Side-chain changes in a minibinder against Glycomyces VapC

A proline flanked by asparagines marks a short loop in an otherwise helical site on ribonuclease VapC from Glycomyces. A 75-residue, three-helix minibinder was modelled against this site, and each mutant was built on the best design so far, the current lead. All structures and binding effects here were predicted by computation, not measured at the bench.

Target sequence: MIVLDTNVISEISNPNGNERVYTWFGYLSKRKTAVTAVTVGEAWEGIVRLDEGARRKRLTDDFEGMLQEFFSGRVLPYDHAAAQHYAIISVKRSAAGLPIDKPDAQIAAICAARGFTLATRNIKDFIGTGIELINPWE

Starting binder: MSIDDMNIEELKEFLKFLEERAKKYKNAGHLADLYYDGYANLTDEEIEEKYRKRNKRVVKRAKKRLKELEKEAKQ

Computed backbone of the complex, before any changes:
Amino acid sequence: MIVLDTNVISEISNPNGNERVYTWFGYLSKRKTAVTAVTVGEAWEGIVRLDEGARRKRLTDDFEGMLQEFFSGRVLPYDHAAAQHYAIISVKRSAAGLPIDKPDAQIAAICAARGFTLATRNIKDFIGTGIELINPWE
Amino acid sequence: MSIDDMNIEELKEFLKFLEERAKKYKNAGHLADLYYDGYANLTDEEIEEKYRKRNKRVVKRAKKRLKELEKEAKQ
Repeated sequence: MIVLDTNVISEISNPNGNERVYTWFGYLSKRKTAVTAVTVGEAWEGIVRLDEGARRKRLTDDFEGMLQEFFSGRVLPYDHAAAQHYAIISVKRSAAGLPIDKPDAQIAAICAARGFTLATRNIKDFIGTGIELINPWE
Repeated sequence: MSIDDMNIEELKEFLKFLEERAKKYKNAGHLADLYYDGYANLTDEEIEEKYRKRNKRVVKRAKKRLKELEKEAKQ
């Protein structure tokens, strides 16, 4: 299972985006991709900040459609197992002098709890978290 | 993975994916507007055309690579 972080989702959503990333995503089986509830929450926050109106409604409909098409049943929760992994990751990175942002630590923890690979442009942000990493741009 | 890294079977599966995307561009909609400037005022037709152009370009490259590999396999 390959978990897509925010920068991968944003890139494949861009019709002018990096063709290598789009090709990589198109190569993957739909059943082998997932997103975290943390990433989904960030997207909804962006939508909810918009005033009520046609633009907000279009983005709501399109985001729900994307989740249904590509990630139905594969929006991964931040559950108790993830919380345990979060604590380990957060303390370990802090002790190494390389603190990790809370959303990134939560994403890594969800991946670690399930033994899943994370796809991200920002490999360096996740080094030392103990999860397998892929950079679709490279 | 790039198109140049795919084998014959992978390219055939990728071309099936691109065909499915060509039929379902409505689900991609205006989602670019969530992440990028410049998409808020595009019509559904305008944004669908942008996705169609990318898909067409990628199909052309995948088909070219598939023909190259099939020719090499016959030699």

The first mutant was I47E/R61E, both in binder helix 3. Ile47 had no steady target contact, while Arg61 formed a salt bridge with target Glu19. Predicted affinity decreased sharply, and no reliable pose emerged. A glutamate facing Glu19 would plausibly be repelled, though the two mutations were not separated.

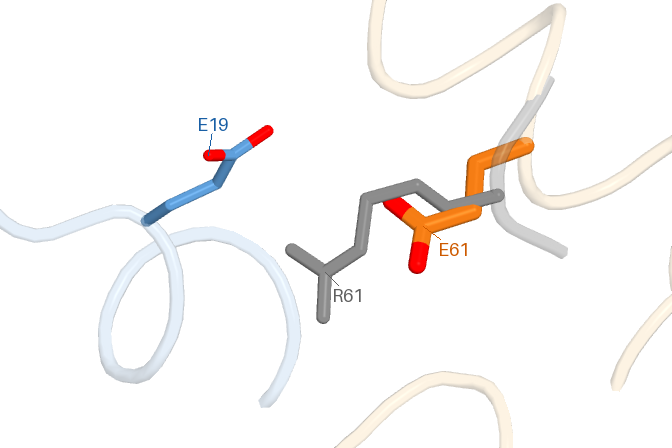
R61E beside target Glu19, with the old side chain gray, the new one orange and target residues blue. Here and below, any dashes link polar atoms that lie close in one sampled model; the text counts only contacts that most of the models share.

D33W/Y36R replaced Asp33 in helix 2, which paired with target Arg55, and loop residue Tyr36, which hydrogen-bonded to target Ser10 and the Glu11 backbone. Next to the starting design, it was predicted to bind worse. The model could not place it confidently, so loss of those polar contacts was only a possible cause.

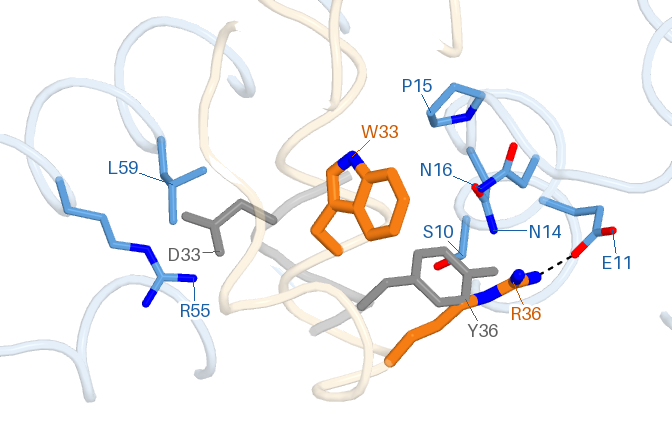
D33W/Y36R with target Ser10, Glu11, Asn14, Arg55 and Leu59.

In H30Q/R54E, the original His30 lay against target Arg58 and bonded through its backbone to Asp62. Binder Arg54 touched target Pro15 and Tyr22 and hydrogen-bonded to the Asn14 backbone. Carrying this pair, the binder was severely impaired in predicted binding, with no dependable pose. Glutamate cannot donate hydrogen bonds as arginine does, which may have contributed.

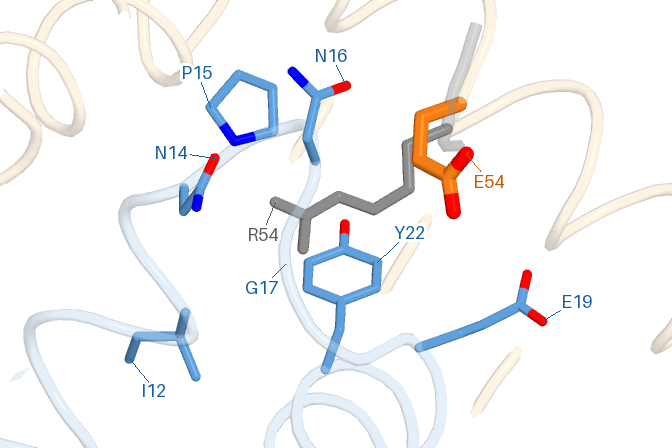
R54E, laid onto the earlier pose, near target Asn14, Pro15 and Tyr22.

K24F changed a helix 1 lysine that only grazed target Glu69. Computed affinity was maintained, and the lead stayed. The ring settled against target Ile12, Phe25, Met66 and Phe70, while binder Arg61 lost its salt bridge. Gains and losses may have cancelled.

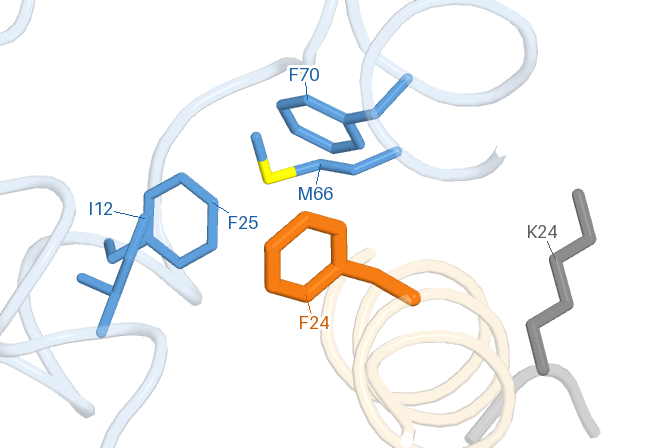
K24F among target Ile12, Phe25, Met66 and Phe70, with the old binder laid onto the new pose.

Y35H altered a helix 2 tyrosine resting on target Ile9 and Ser10. The mutant was expected to bind worse than the current lead, and its placement was uncertain. The smaller, more polar histidine probably covered this patch less well.

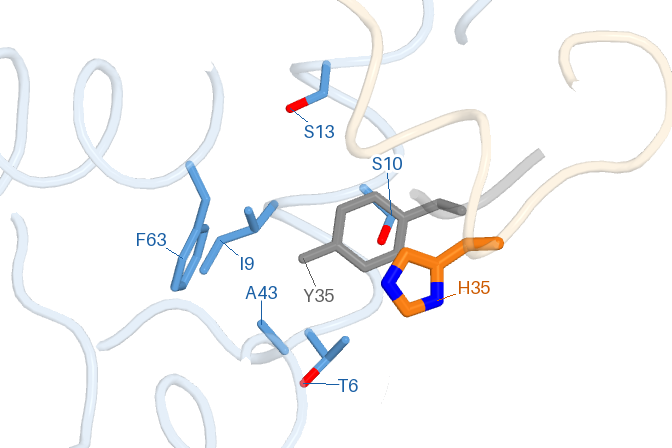
Y35H near target Thr6, Ile9, Ser10 and Ser13.

K50L swapped a helix 3 lysine that leaned on target Pro15. With it, predicted binding improved, and this became the current lead. Leu50 kept the proline contact, and binder Asn55 gained a hydrogen bond to target Tyr22, although contacts with target Arg55 and Asp62 were lost. Leucine likely suited the nonpolar proline ring by covering it without bringing a charge along.

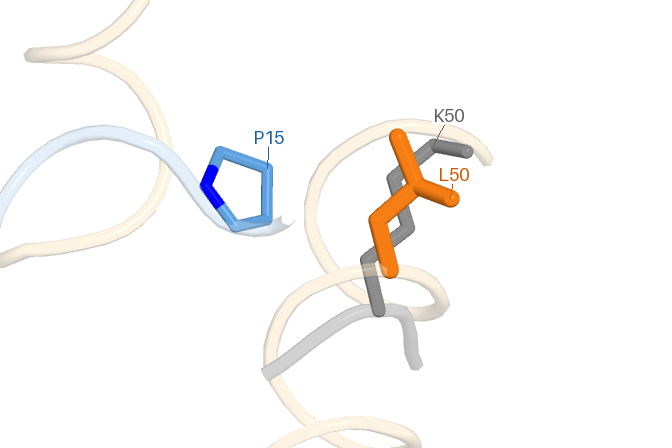
K50L beside target Pro15.

M1V/Y35Q changed Met1, which touched target Tyr27, and Tyr35, now against target Ile9, Ser10 and Ser13. Modelled affinity fell steeply. Val1 still reached Tyr27, but Gln35 kept only Ser10, and neighbouring binder Tyr36 lost its hydrogen bonds. As with Y35H, removing the tyrosine seemed costly, though M1V could have contributed.

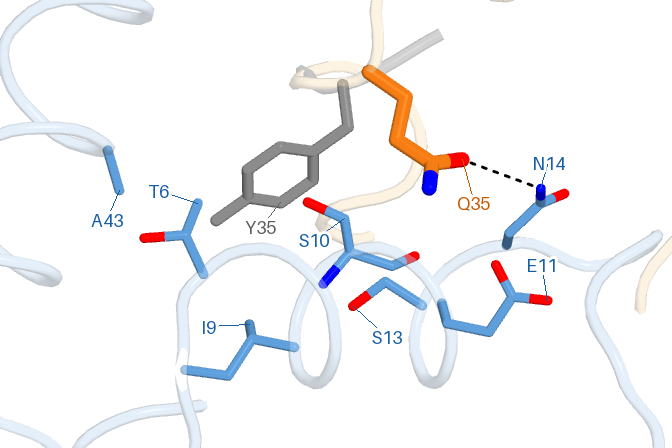
Y35Q with target Ile9, Ser10, Glu11 and Ser13.

E10D/L50V shortened both Glu10, hydrogen-bonded to target Tyr27, and Leu50, on target Pro15. Compared with the current lead, it was predicted to bind worse. Both new residues still touched their partners, but the hydrogen bond disappeared, as did the salt bridge from binder Arg21 to target Glu69. Reduced reach at either position could explain the result.

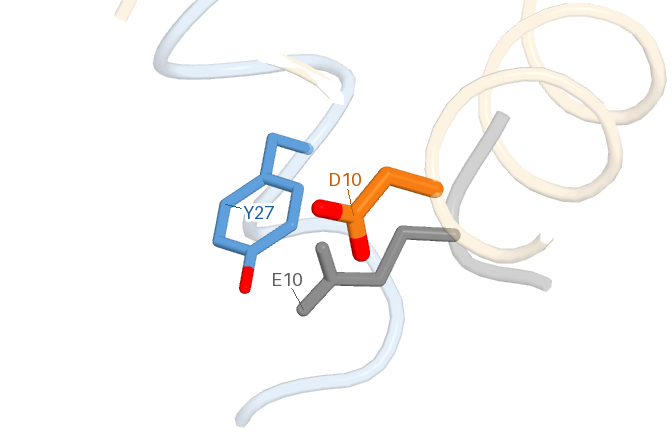
E10D beside target Tyr27.

M6F/A28H involved two binder loop positions: Met6 lay on target Tyr27, and Ala28 had no consistent partner. Carrying both, the binder was improved in computed binding and took over as lead. Phe6 spanned target Thr23 and Tyr27, while His28 met target Asp62, Gly65 and Met66 and hydrogen-bonded to Glu69. Both rings plausibly filled unused space, but neither could be credited alone.

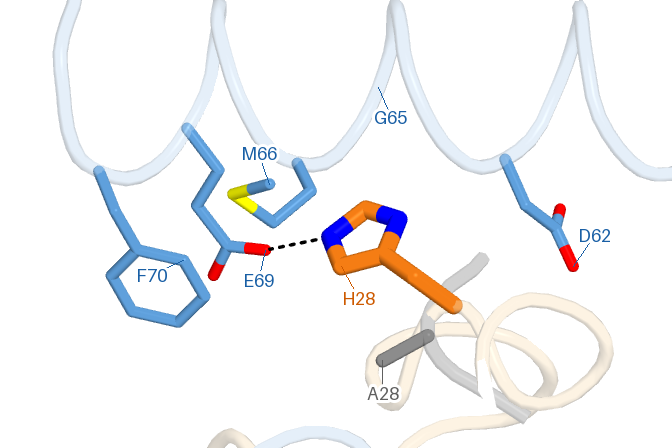
A28H with target Asp62, Gly65, Met66 and Glu69.

F6R then replaced the phenylalanine on target Thr23 and Tyr27. Predicted affinity decreased. Arg6 hydrogen-bonded to Tyr27 but let go of Thr23, and binder Met1 and Glu10 stopped packing against Tyr27. This suggested that nonpolar coverage was worth more here than an added hydrogen bond.

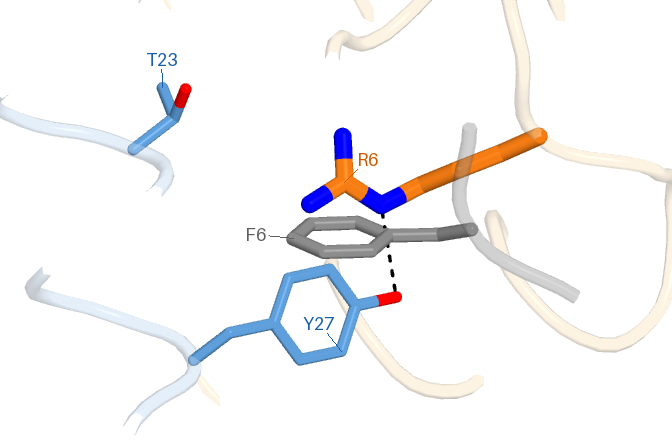
F6R beside target Thr23 and Tyr27.

K24F came up again, now in a lead where Lys24 had no stable contact. The mutant was modelled to bind about equally well and was not kept. Phe24 lay across target Gly65, Met66, Glu69 and Phe70, while binder His28 gave up Gly65, Met66 and Glu69. The two rings apparently competed for one surface.

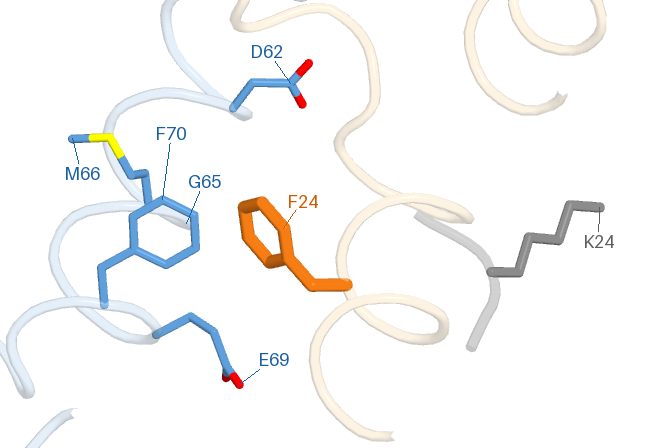
K24F near target Gly65, Met66, Glu69 and Phe70, with the old binder laid onto the new pose.

H28F/L31M/Y35D changed His28, bonded to target Glu69; Leu31, against target Asp62, Phe63 and Met66; and Tyr35, on the target's Ile9 patch. With these mutations, predicted binding was impaired. Phe28 shifted toward target Ile12 and Phe70, Met31 retained only Phe63, and Asp35 hydrogen-bonded to target Ser10 but left Ile9. Binder backbone bonds to Asp62 also vanished. Thinner packing along helix 2 was a plausible cause, consistent with the other Tyr35 replacements.

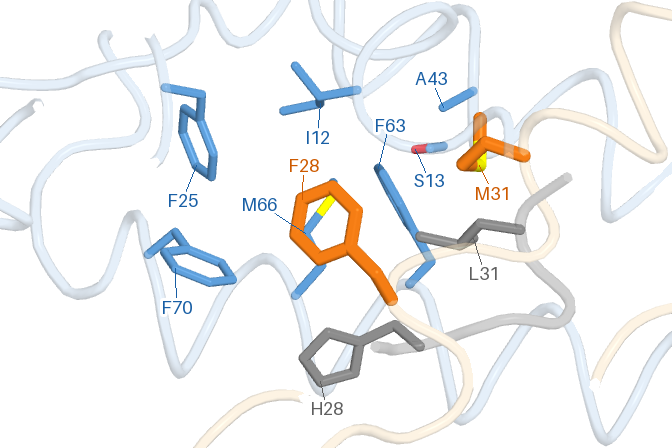
H28F/L31M among target Ile12, Ser13, Phe63, Met66 and Phe70.

K24F/D33Q/Y51Q replaced the unengaged Lys24, the Asp33 paired with target Arg55, and Tyr51, which touched target Pro15 and bonded to the Ser13 backbone. Computed affinity increased, and all three were carried forward. Phe24 covered the same patch as in its previous appearance, Gln33 only brushed Arg55, and Gln51 preserved the tyrosine's contacts. Binder His28 and His30 gained hydrogen bonds to target Asp62. Since K24F alone had been neutral, the gain presumably needed at least one of the glutamines.

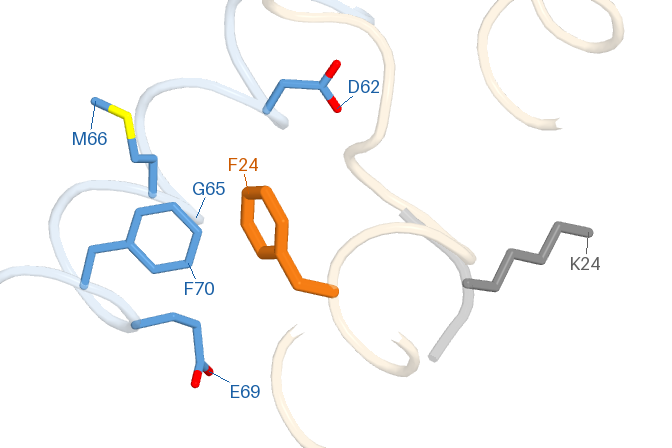
K24F with target Asp62, Gly65, Met66, Glu69 and Phe70, the old binder overlaid on the new pose.

H30K exchanged a histidine that touched target Arg58 and hydrogen-bonded to Asp62. Next to the current lead, it was predicted to bind about as well, so histidine stayed. Lys30 formed a salt bridge with Asp62 and kept the packing and backbone bond. One polar interaction seemingly stood in for another.

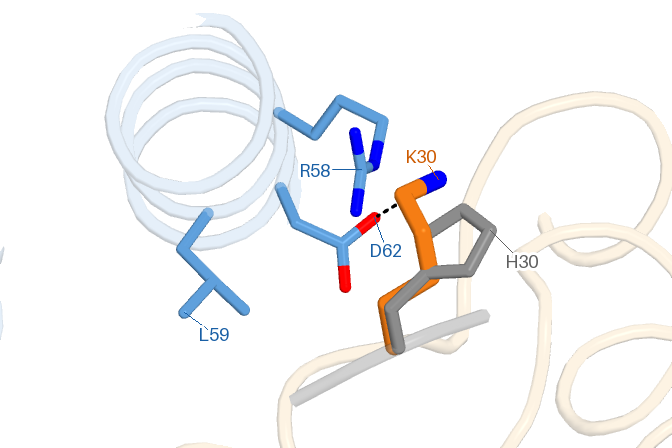
H30K near target Arg58, Leu59 and Asp62.

R21M changed a helix 1 arginine that lay against target Tyr22 and Phe70 and, in this lead, no longer paired with Glu69. Carrying it, the binder was improved in modelled binding and became the current lead. Met21 touched the same rings, and binder His28 gained a bond to the target's Asp61 backbone, although binder Glu20 now sat near the like-charged Glu69. Methionine probably offered the aromatic patch a flexible chain without an unpaired charge.

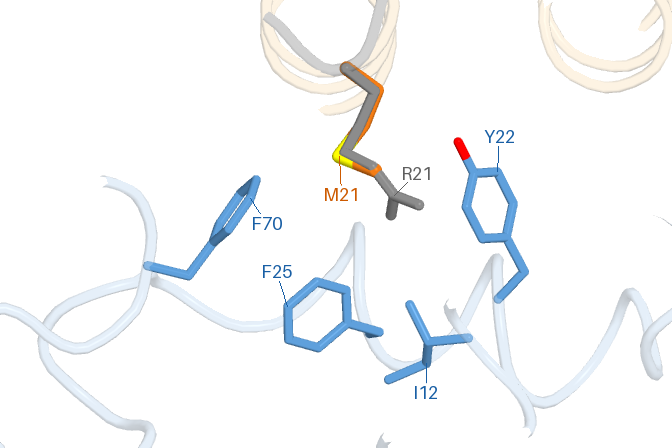
R21M among target Ile12, Tyr22, Phe25 and Phe70.

In Y36H/N55D/R57N, the original Tyr36 bonded to target Ser10 and Glu11, Asn55 bonded to target Tyr22, and Arg57 skimmed target Pro15 and Glu19. Predicted affinity dropped greatly. His36 held Ser10 but lost Glu11, and neither Asp55 nor Asn57 made a lasting contact. Binder Phe17 and Met21 also came off Tyr22, so the damage may have been spread over several positions.

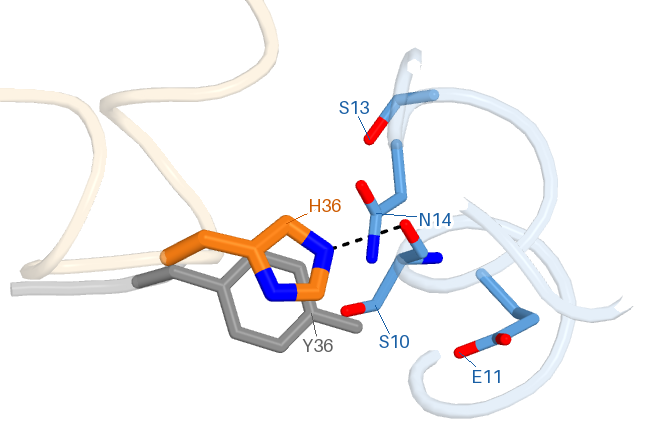
Y36H with target Ser10, Glu11, Ser13 and Asn14.

A32S added a hydroxyl to a helix 2 alanine in marginal contact with target Ser13, Asn14 and Pro15. The mutant was expected to bind worse than the current lead. The contacts were unchanged and did not explain this. Serine's lower helix propensity was one possibility.

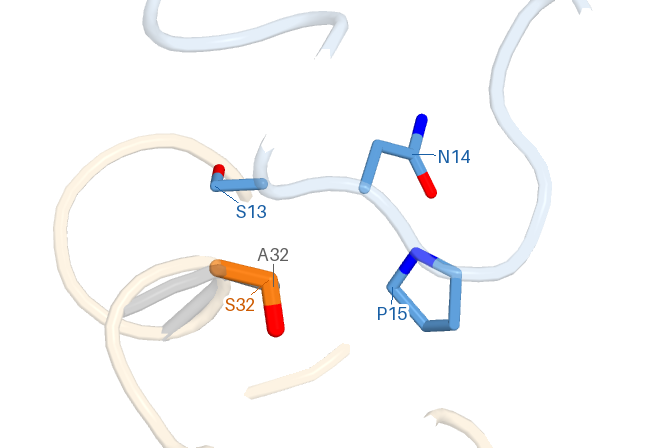
A32S near target Ser13, Asn14 and Pro15.

H30Y/R54H replaced His30, on target Arg58 and Asp62, and Arg54, bonded to the target backbone at Ile12 and Asn14. With this pair, computed binding was heavily impaired. Tyr30 traded the side-chain bond to Asp62 for one to Arg58. His54 still touched target Pro15 and Tyr22 but lost the backbone bonds. That pointed to a need for arginine's reach, although both Arg54 replacements came with a mutation at binder position 30.

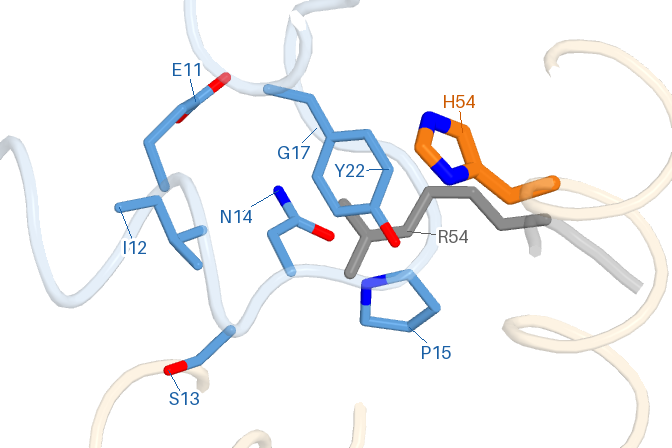
R54H with target Ile12, Asn14, Pro15 and Tyr22.

E20D shortened a helix 1 glutamate that paired with target Lys30 and sat close to target Glu69. Predicted affinity was maintained, and the lead was unchanged. Asp20 kept the salt bridge and avoided Glu69, suggesting that the repulsion had cost little.

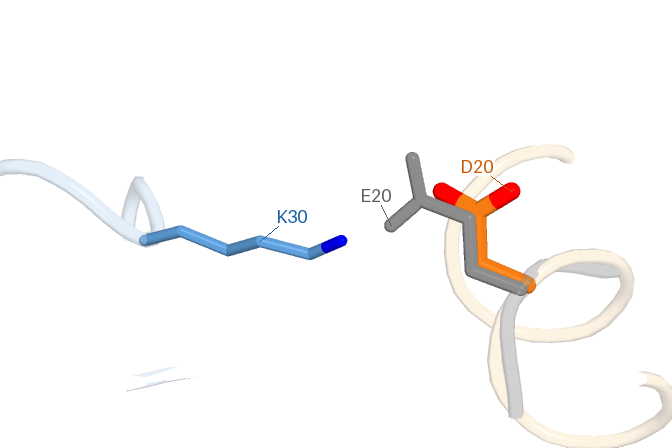
E20D beside target Lys30.

The best design overall carried M6F/R21M/K24F/A28H/D33Q/K50L/Y51Q. It was predicted to bind far better than the start, with a confidently modelled interface.

Final binder: MSIDDFNIEELKEFLKFLEEMAKFYKNHGHLAQLYYDGYANLTDEEIEELQRKRNKRVVKRAKKRLKELEKEAKQ

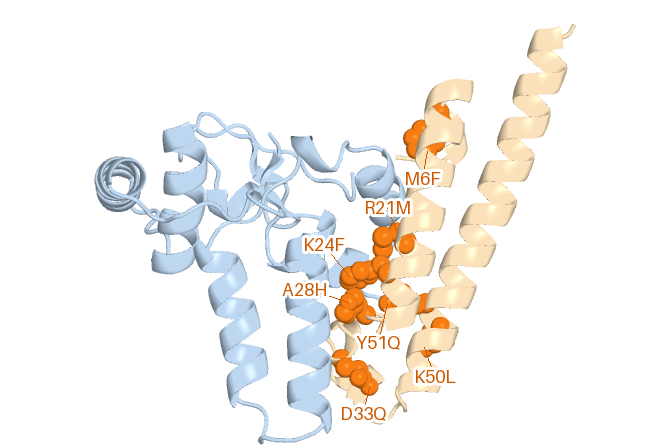
The final complex, with the target pale blue, the binder pale orange and side chains that differ from the start as orange spheres.

For this target, the predictions favored uncharged, nonpolar side chains over its exposed rings: binder Leu50 on target Pro15, binder Met21 on target Tyr22 and Phe70, and binder Phe6 on target Tyr27. Each was supported by a single mutation, as were Tyr35 over histidine and Ala32 over serine. Binder Phe14, Phe17, Leu18, Leu31 and Leu34 supplied further hydrophobic packing but were never tested individually, while Phe24 added contacts without helping by itself.

The favored designs also kept hydrogen bonds to the target backbone from Ser10 to Asn14, made by binder Tyr36, Gln51 and Arg54. They offered target Asp62 polar partners at binder positions 28 and 30, with histidine or lysine serving at 30. Most of that evidence came from combined mutations and was less certain. On the whole, the predictions argued against putting charges on the nonpolar patches, replacing binder Tyr35, Tyr36 or Arg54, and turning an acidic side chain toward target Glu19.